# Side-chain replacements in a minibinder against a Bifidobacteriaceae toxin

Target sequence: MTWTITFTDKAVRDLRKIKEPTKSHIHKALRKVATNPLPQHEGGYGKPLGHHNGSDLSGLLKIKLRNDGVHVVYRLEHTALQMTVIVIGIRDDVYVYREATRRMSGD

Starting binder sequence: MKLTEENQKEVMELLLIVLASELQIAARRGRVSEEKKSAILSGMQDIKRAYDEAVAKGDGERVEELYDEFERVYELYDRRYR

Structure prediction before any mutation:
């Protein structure tokens, strides 16, 4: 039922930069999303990134913590029921999309 | 700064996930055995379980001791395997 949350190395680095209470808020949000992390059009919490500015980010999903201004980008491994966090950013949508692109390309 | 019990619980659950992620990566890279990874996580879960029991008993001094111990052990392994 609840998906397992894991972090990439770079997502762990993102999280280390974030202070309380925002860090606790991120965890609470991730626990909620992990109960149904599917795309919104499939009834889940995730907003698909899709194709953006010529980049193919299909398979990536995003949530936003409006009160904290935090964006979280993740992907799903359906057979393992695993939700992998790729980016945690406090910056705007443009930064988060660029950073997700960079991390998926290995650059 | 002294966190509330609610915040302490959220932090401990998060740090377990973070450390489990770091140890999984370290194990894939041959930096820690699966047995050692399991022992580290089990030991931290034992501290968390003792913390939860202390909260249920209303033993505030023990609660703070266990939170501090959890944080110290987390920082040790996070530094080793980051």
């Amino acid at each position: 039922m609840t998906w397992t949350i894991t972090f990439t190395d770079k997502a762990v680095r993102d999280l280390r930069k974030i202070k309380e209470p925002t860090k606790s808020h991120i965890h609470k949000a991730l626990r909620k999303v992990a109960t149904n992390p599917l795309p919104q059009h499939e009834g889940g919490y995730g907003k698909p990134l899709g194709h953006h500015n010529g980049s193919d980010l299909s398979g990536l999903l995003k949530i936003k913590l409006r009160n904290d201004g935090v964006h979280v980008v993740y992907r799903l491994e359906h057979t393992a029921l695993q939700m992998t966090v790729i980016v945690i950013g406090i910056r705007d949508d443009v930064y988060v999309y660029r950073e997700a692109t960079r991390r998926m390309s290995g650059d | 700064m002294k966190l509330t019990e609610e915040n302490q619980k959220e932090v401990m659950e998060l740090l377990l996930i973070v450390l489990a992620s770091e140890l999984q990566i370290a194990a894939r890279r041959g930096r820690v055995s699966e047995e050692k990874k399991s022992a580290i996580l089990s030991g931290m879960q034992d501290i968390k379980r003792a913390y939860d029991e202390a909260v249920a008993k209303g033993d505030g001094e023990r609660v703070e001791e266990l939170y501090d111990e959890f944080e110290r052990v987390y920082e040790l392994y996070d530094r080793r395997y980051r």

The target was the cytotoxic translational repressor of a Bifidobacteriaceae toxin-antitoxin stability system, possibly a single domain of it. The site comprised a strand (Ile5 to Phe7), the loop residue Thr8 and helical residues from Asp9 to Leu30. All structures and binding outcomes were computed predictions, not experimental measurements.

Each round modified the incumbent, the best design up to that point. Replacements always refer to the 82-residue binder, whose starting version could not be placed reliably on the target.

## Round 1: I17F, D78E, R82Y

The predicted affinity of the I17F, D78E, R82Y variant came out behind the incumbent's. It added aromatic rings in the first helix and at the C-terminus, and lengthened an acid in the third helix. Neither design docked reliably, so contacts offered no explanation.

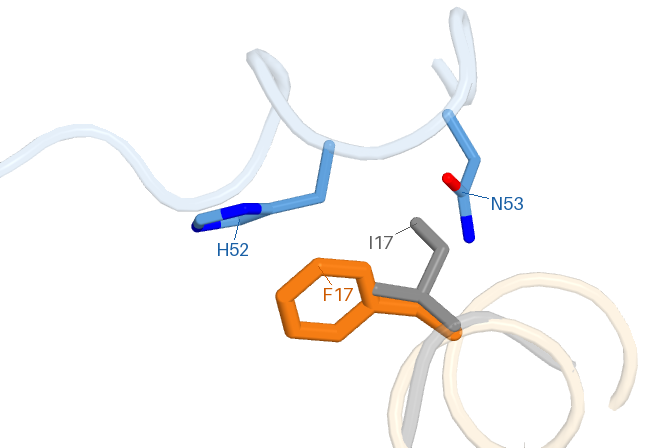
I17F near target His52 and Asn53, with the old binder laid onto the new pose (old side chain gray, new orange, target residues blue). The close-ups each come from a single predicted structure, whose polar contacts are dashed; the text counts only contacts that most of the models share.

## Round 2: V18A

With V18A, the complex was predicted to be less stable. Trimming this first-helix side chain to a methyl group left the binding mode unresolved and the cause unknown.

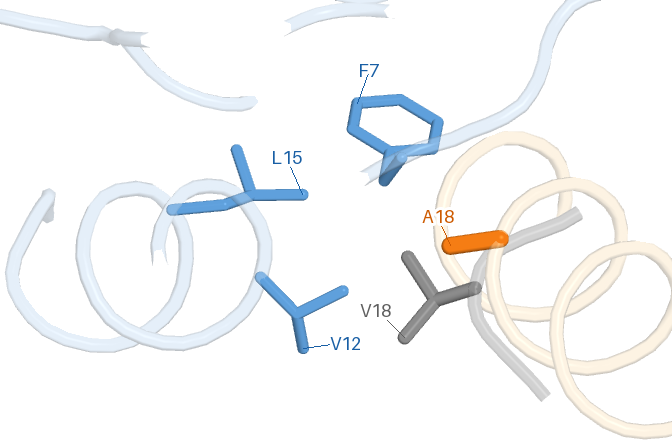
V18A with target Phe7, Val12 and Leu15.

## Round 3: E10W, I17V, S21I

Together, E10W, I17V and S21I were computed to reduce affinity. They exchanged two polar first-helix residues for hydrophobic ones and shortened a third, again without yielding a trustworthy interface.

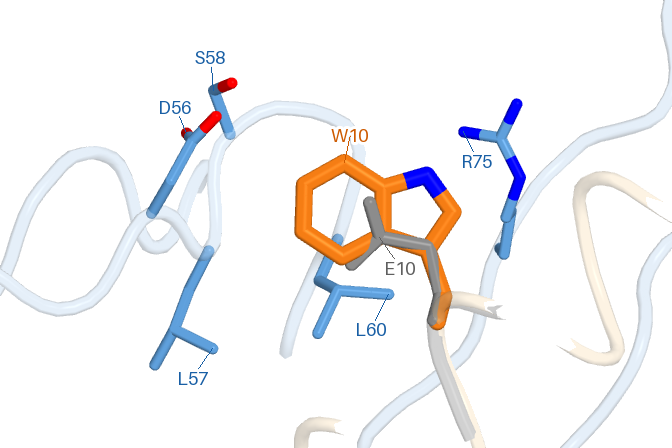
E10W near target Asp56, Leu57 and Arg75, with the old binder laid onto the new pose.

## Round 4: E10S

In a word, the prediction for E10S was better. The binder now had a defined position, in which Ser10 of its first helix hydrogen-bonded to target His27 through both backbone and side chain. A small hydroxyl plausibly suited this close approach better than a long carboxylate. The variant became the incumbent.

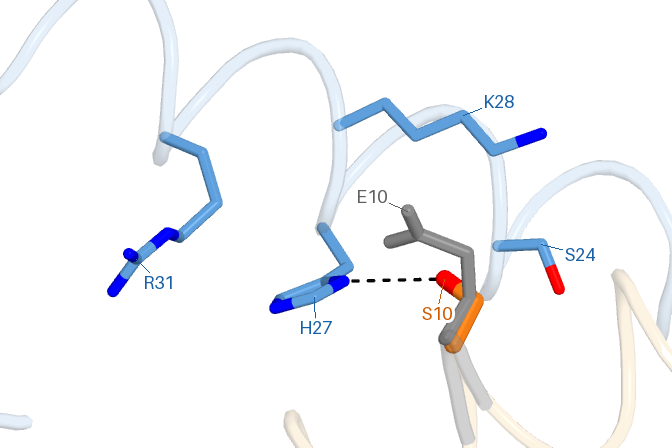
E10S with target Ser24, His27 and Lys28.

## Round 5: S10Y, V11H, D78Y

S10Y, V11H and D78Y sharply weakened predicted affinity, and the docking became uncertain. In the incumbent, binder Val11 had grazed target Glu20 and Ser24, and binder Asp78 had formed a salt bridge with target Arg16. The rings may have crowded the first helix's contact face, while Tyr78 could not supply the lost charge.

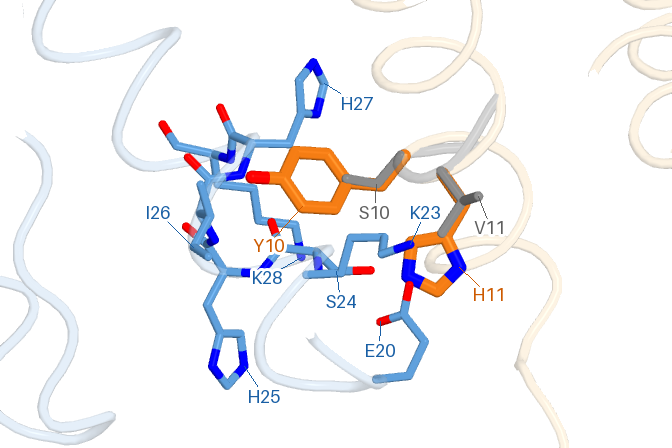
V11H and S10Y laid onto the earlier design's pose, near target Glu20, Ser24 and His27.

## Round 6: L3M, E13V, Q24L

The L3M, E13V, Q24L variant was modelled as a much weaker binder, with no dependable placement. Binder Leu3, in the N-terminal loop, had rested against target Glu20. In the first helix, Glu13 had lain against target His27 and Gln24 had brushed target Thr6. These modest contacts did not explain so large a loss.

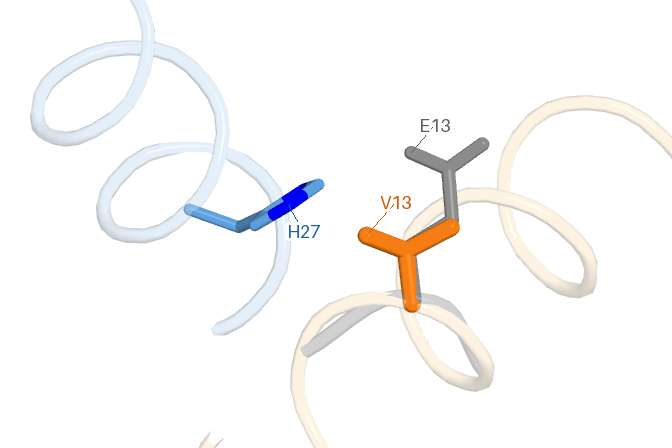
E13V laid onto the earlier design's pose, beside target His27.

## Round 7: E13R, L14I, R82T

With E13R, L14I and R82T, predicted affinity fell far behind the incumbent's, and the orientation became unclear. Binder Leu14 had nestled among target Phe7, Leu15, Lys23 and His27, a pocket that β-branched isoleucine might fill poorly. The variant also reversed the binder's charge beside target His27 and removed binder Arg82 from the like-charged target Arg16, so no single cause was isolated.

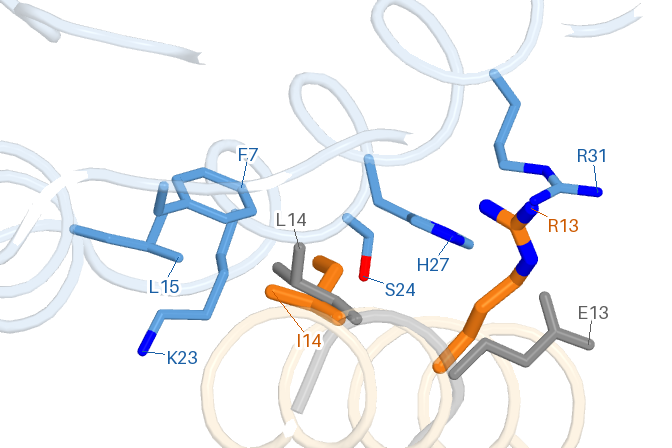
L14I and E13R laid onto the earlier design's pose, near target Phe7, Leu15, His27 and Arg31.

## Round 8: I25R

Given I25R, the complex was expected to be less stable. Ile25, in the binder's first helix, had leaned on target Asp9. Arginine might have paired with that acid, but the variant could not be positioned with confidence, leaving the loss unexplained.

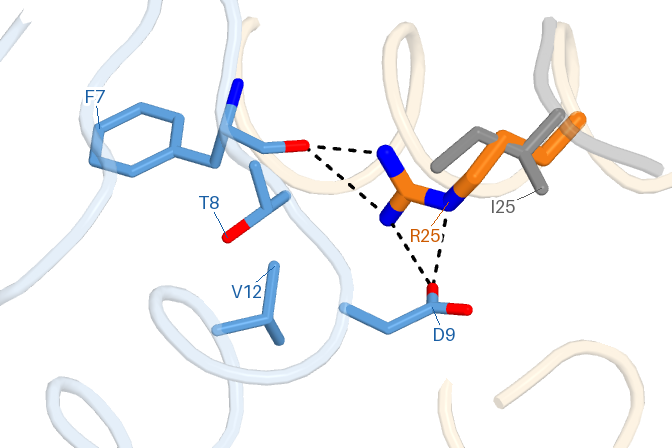
I25R with target Phe7, Thr8, Asp9 and Val12.

## Round 9: E6L, N7K, R29K

E6L, N7K and R29K amounted to a large predicted reduction in affinity, with no settled binding mode. At opposite ends of the binder's first helix, Glu6 had formed a salt bridge with target Lys28, and Arg29 another with target Asp9. Binder Asn7 had lightly touched target Ser24. Removing an acid and adding a base near target Lys28 probably worked against its positive charge.

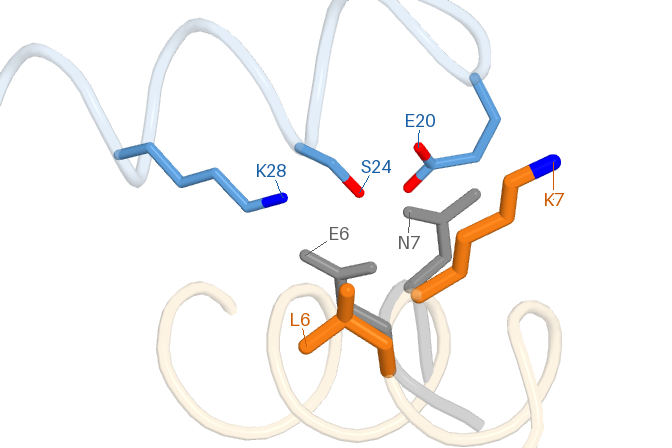
N7K and E6L laid onto the earlier design's pose, near target Glu20, Ser24 and Lys28.

## Round 10: E13S, L14Y, R82W

The computed verdict on E13S, L14Y and R82W was much worse, and no reliable complex emerged. Tyrosine may have been too bulky for the pocket that binder Leu14 had occupied. The accompanying replacements also altered residues lying against target His27 and Arg16.

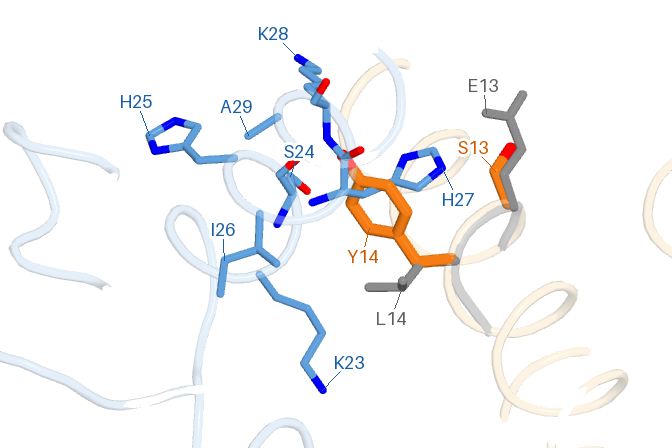
L14Y and E13S laid onto the earlier design's pose, near target Lys23, Ser24 and His27.

## Round 11: E6F, S10N, L14V

E6F, S10N and L14V greatly weakened modelled affinity and left the interface undefined. They removed the acid paired with target Lys28, enlarged the serine bonded to target His27 and shortened the leucine reaching target Phe7 and Leu15. Any of these could have contributed.

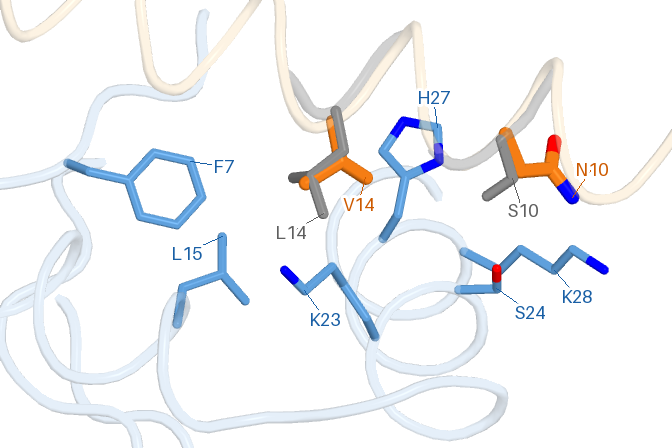
L14V and S10N laid onto the earlier design's pose, near target Phe7, Leu15 and His27.

## Round 12: S10P

The S10P variant was predicted to be a far weaker binder, and its placement was unreliable. Proline lacks both the hydroxyl and the backbone NH of serine, so it probably disrupted bonding to target His27 and may have distorted the binder's first helix.

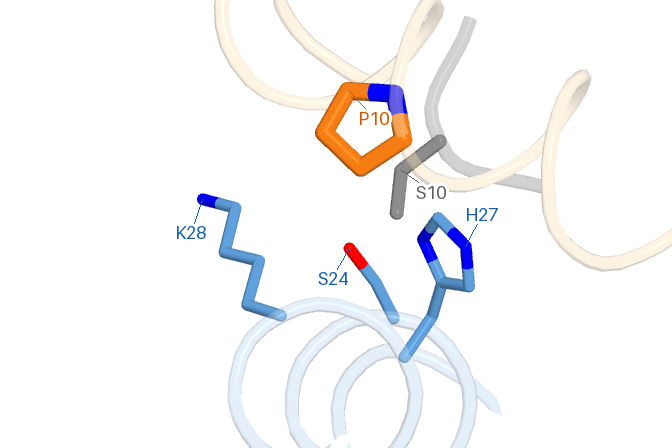
S10P with target Ser24, His27 and Lys28.

## Round 13: S21A, E22Q, D78T

The computed affinity of the S21A, E22Q, D78T variant came out far behind, and its docking was ambiguous. In the binder's first helix, Ser21 had hydrogen-bonded to the backbone of target Phe7, and Glu22 had covered target Val12. Binder Glu22 and Asp78 had both paired with target Arg16. Losing the hydroxyl and both charges together was a plausible cause.

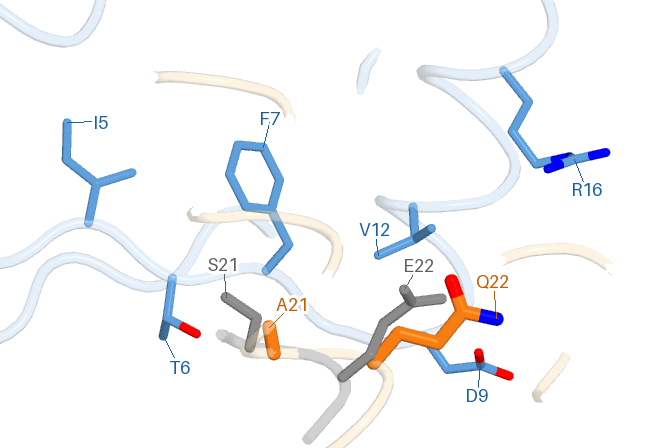
S21A and E22Q with target Phe7, Val12 and Arg16.

## Round 14: V18F

With V18F, the modelled complex was much less stable and had no clear geometry. Binder Val18 had sat against target Phe7 and Val12, where there was presumably too little room for a phenyl ring.

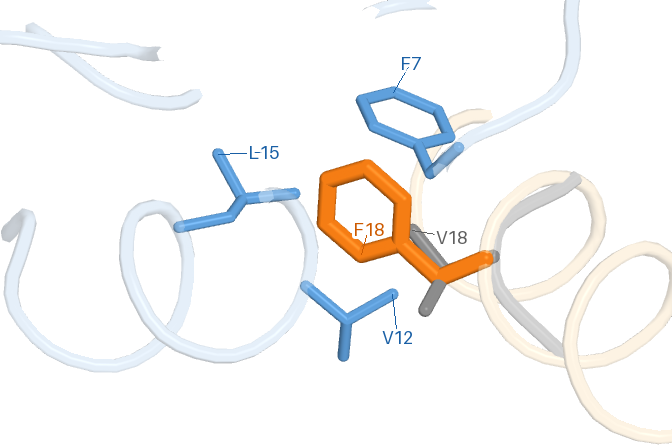
V18F laid onto the earlier design's pose, near target Phe7, Val12 and Leu15.

## Round 15: E6D, N7D, I25R

E6D, N7D and I25R together strongly enhanced predicted affinity. Binder Asp6 kept the salt bridge to target Lys28, while Asp7 added another and hydrogen-bonded to target Ser24. Binder Arg25 lay along target Thr8 and Asp9, pairing with the acid and hydrogen-bonding to the backbone of target Phe7.

Complementary charges at both ends may have steadied the helix. Because I25R alone had fared worse in round 8, any benefit from it apparently depended on the aspartates. All three replacements were carried forward.

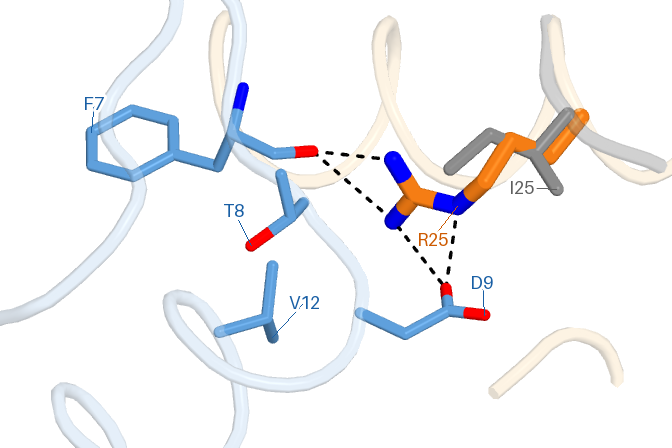
I25R with target Phe7, Thr8, Asp9 and Val12.

## Round 16: V18A

The prediction for V18A in this background was much better. Where valine had pressed against target Phe7 and Val12, alanine only skimmed those residues and target Leu15. Binder Leu15 gained contact with target Lys23. However, binder Ser10 lost contact with target Lys28, and the salt bridges from binder Glu13 and Arg25 to target Arg31 and Asp9, respectively, disappeared.

The smaller side chain may have let the helix settle more comfortably, consistent with the poor showing of V18F. The same replacement had been unfavorable in round 2, so it seemed to help only once other contacts held the helix in place. The variant became the incumbent.

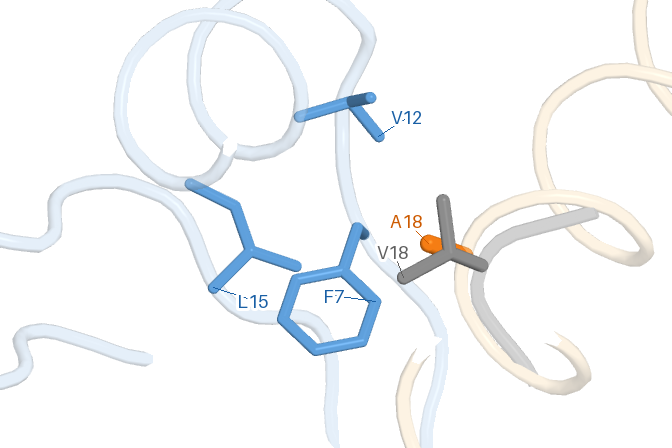
V18A with target Phe7, Val12 and Leu15.

## Round 17: I17M, E22W, R25K

I17M, E22W and R25K markedly weakened predicted affinity. Binder Met17 retained contact with target Ile5 but exchanged target Phe7 for His27. Trp22 still covered target Val12 but lost the salt bridge to target Arg16. Lys25 paired with target Asp9 but no longer bonded to the backbone of target Phe7.

Elsewhere, binder Ser10 lost its hydrogen bonds to target Ser24 and His27, and binder Leu15 left target Lys23. New bonds from binder Glu13 to target His27 and binder Arg29 to target Asp9 apparently did not compensate.

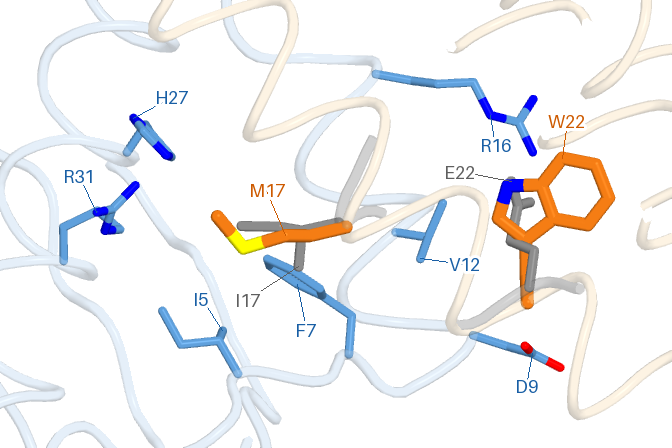
I17M and E22W with target Ile5, Phe7, Val12, Arg16 and His27.

## Final design and target preferences

The best design came from round 16 and carried E6D, N7D, E10S, V18A and I25R. It had a confidently modelled interface and was predicted to bind far better than the starting binder.

Final binder sequence: MKLTEDDQKSVMELLLIALASELQRAARRGRVSEEKKSAILSGMQDIKRAYDEAVAKGDGERVEELYDEFERVYELYDRRYR

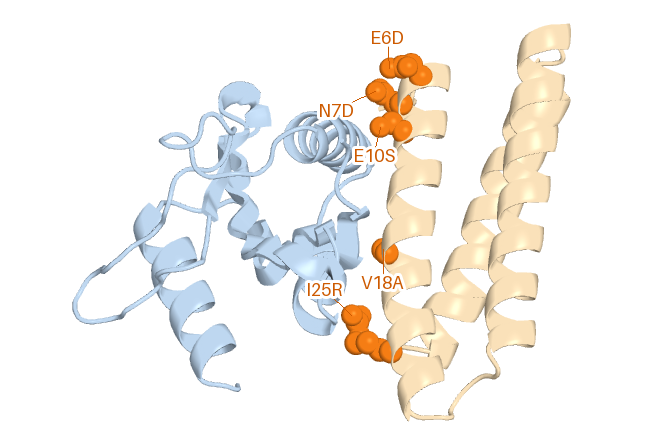
The final complex, with the target pale blue, the binder pale orange and side chains differing from the start shown as orange spheres.

The predictions favored a helix with a compact hydrophobic center. Binder Leu14 and Ile17 covered target Phe7 and its neighbors, with alanine preferred at binder position 18 once the helix was anchored.

Polar contacts flanked this center. At one end, binder aspartates 6 and 7 faced target Lys28, and the small Ser10 bonded to target Ser24 and His27. At the other, binder Ser21 and Arg25 engaged the backbone of target Phe7, while the acids Glu22 and Asp78 paired with target Arg16. Many of these preferences were inferred from contacts and grouped replacements.

The clearest predicted liabilities in the binder were proline at position 10 and phenylalanine at 18. Combinations that replaced Leu14, put large rings at position 10 or removed the acids facing target Lys28 or Arg16 were also disfavored.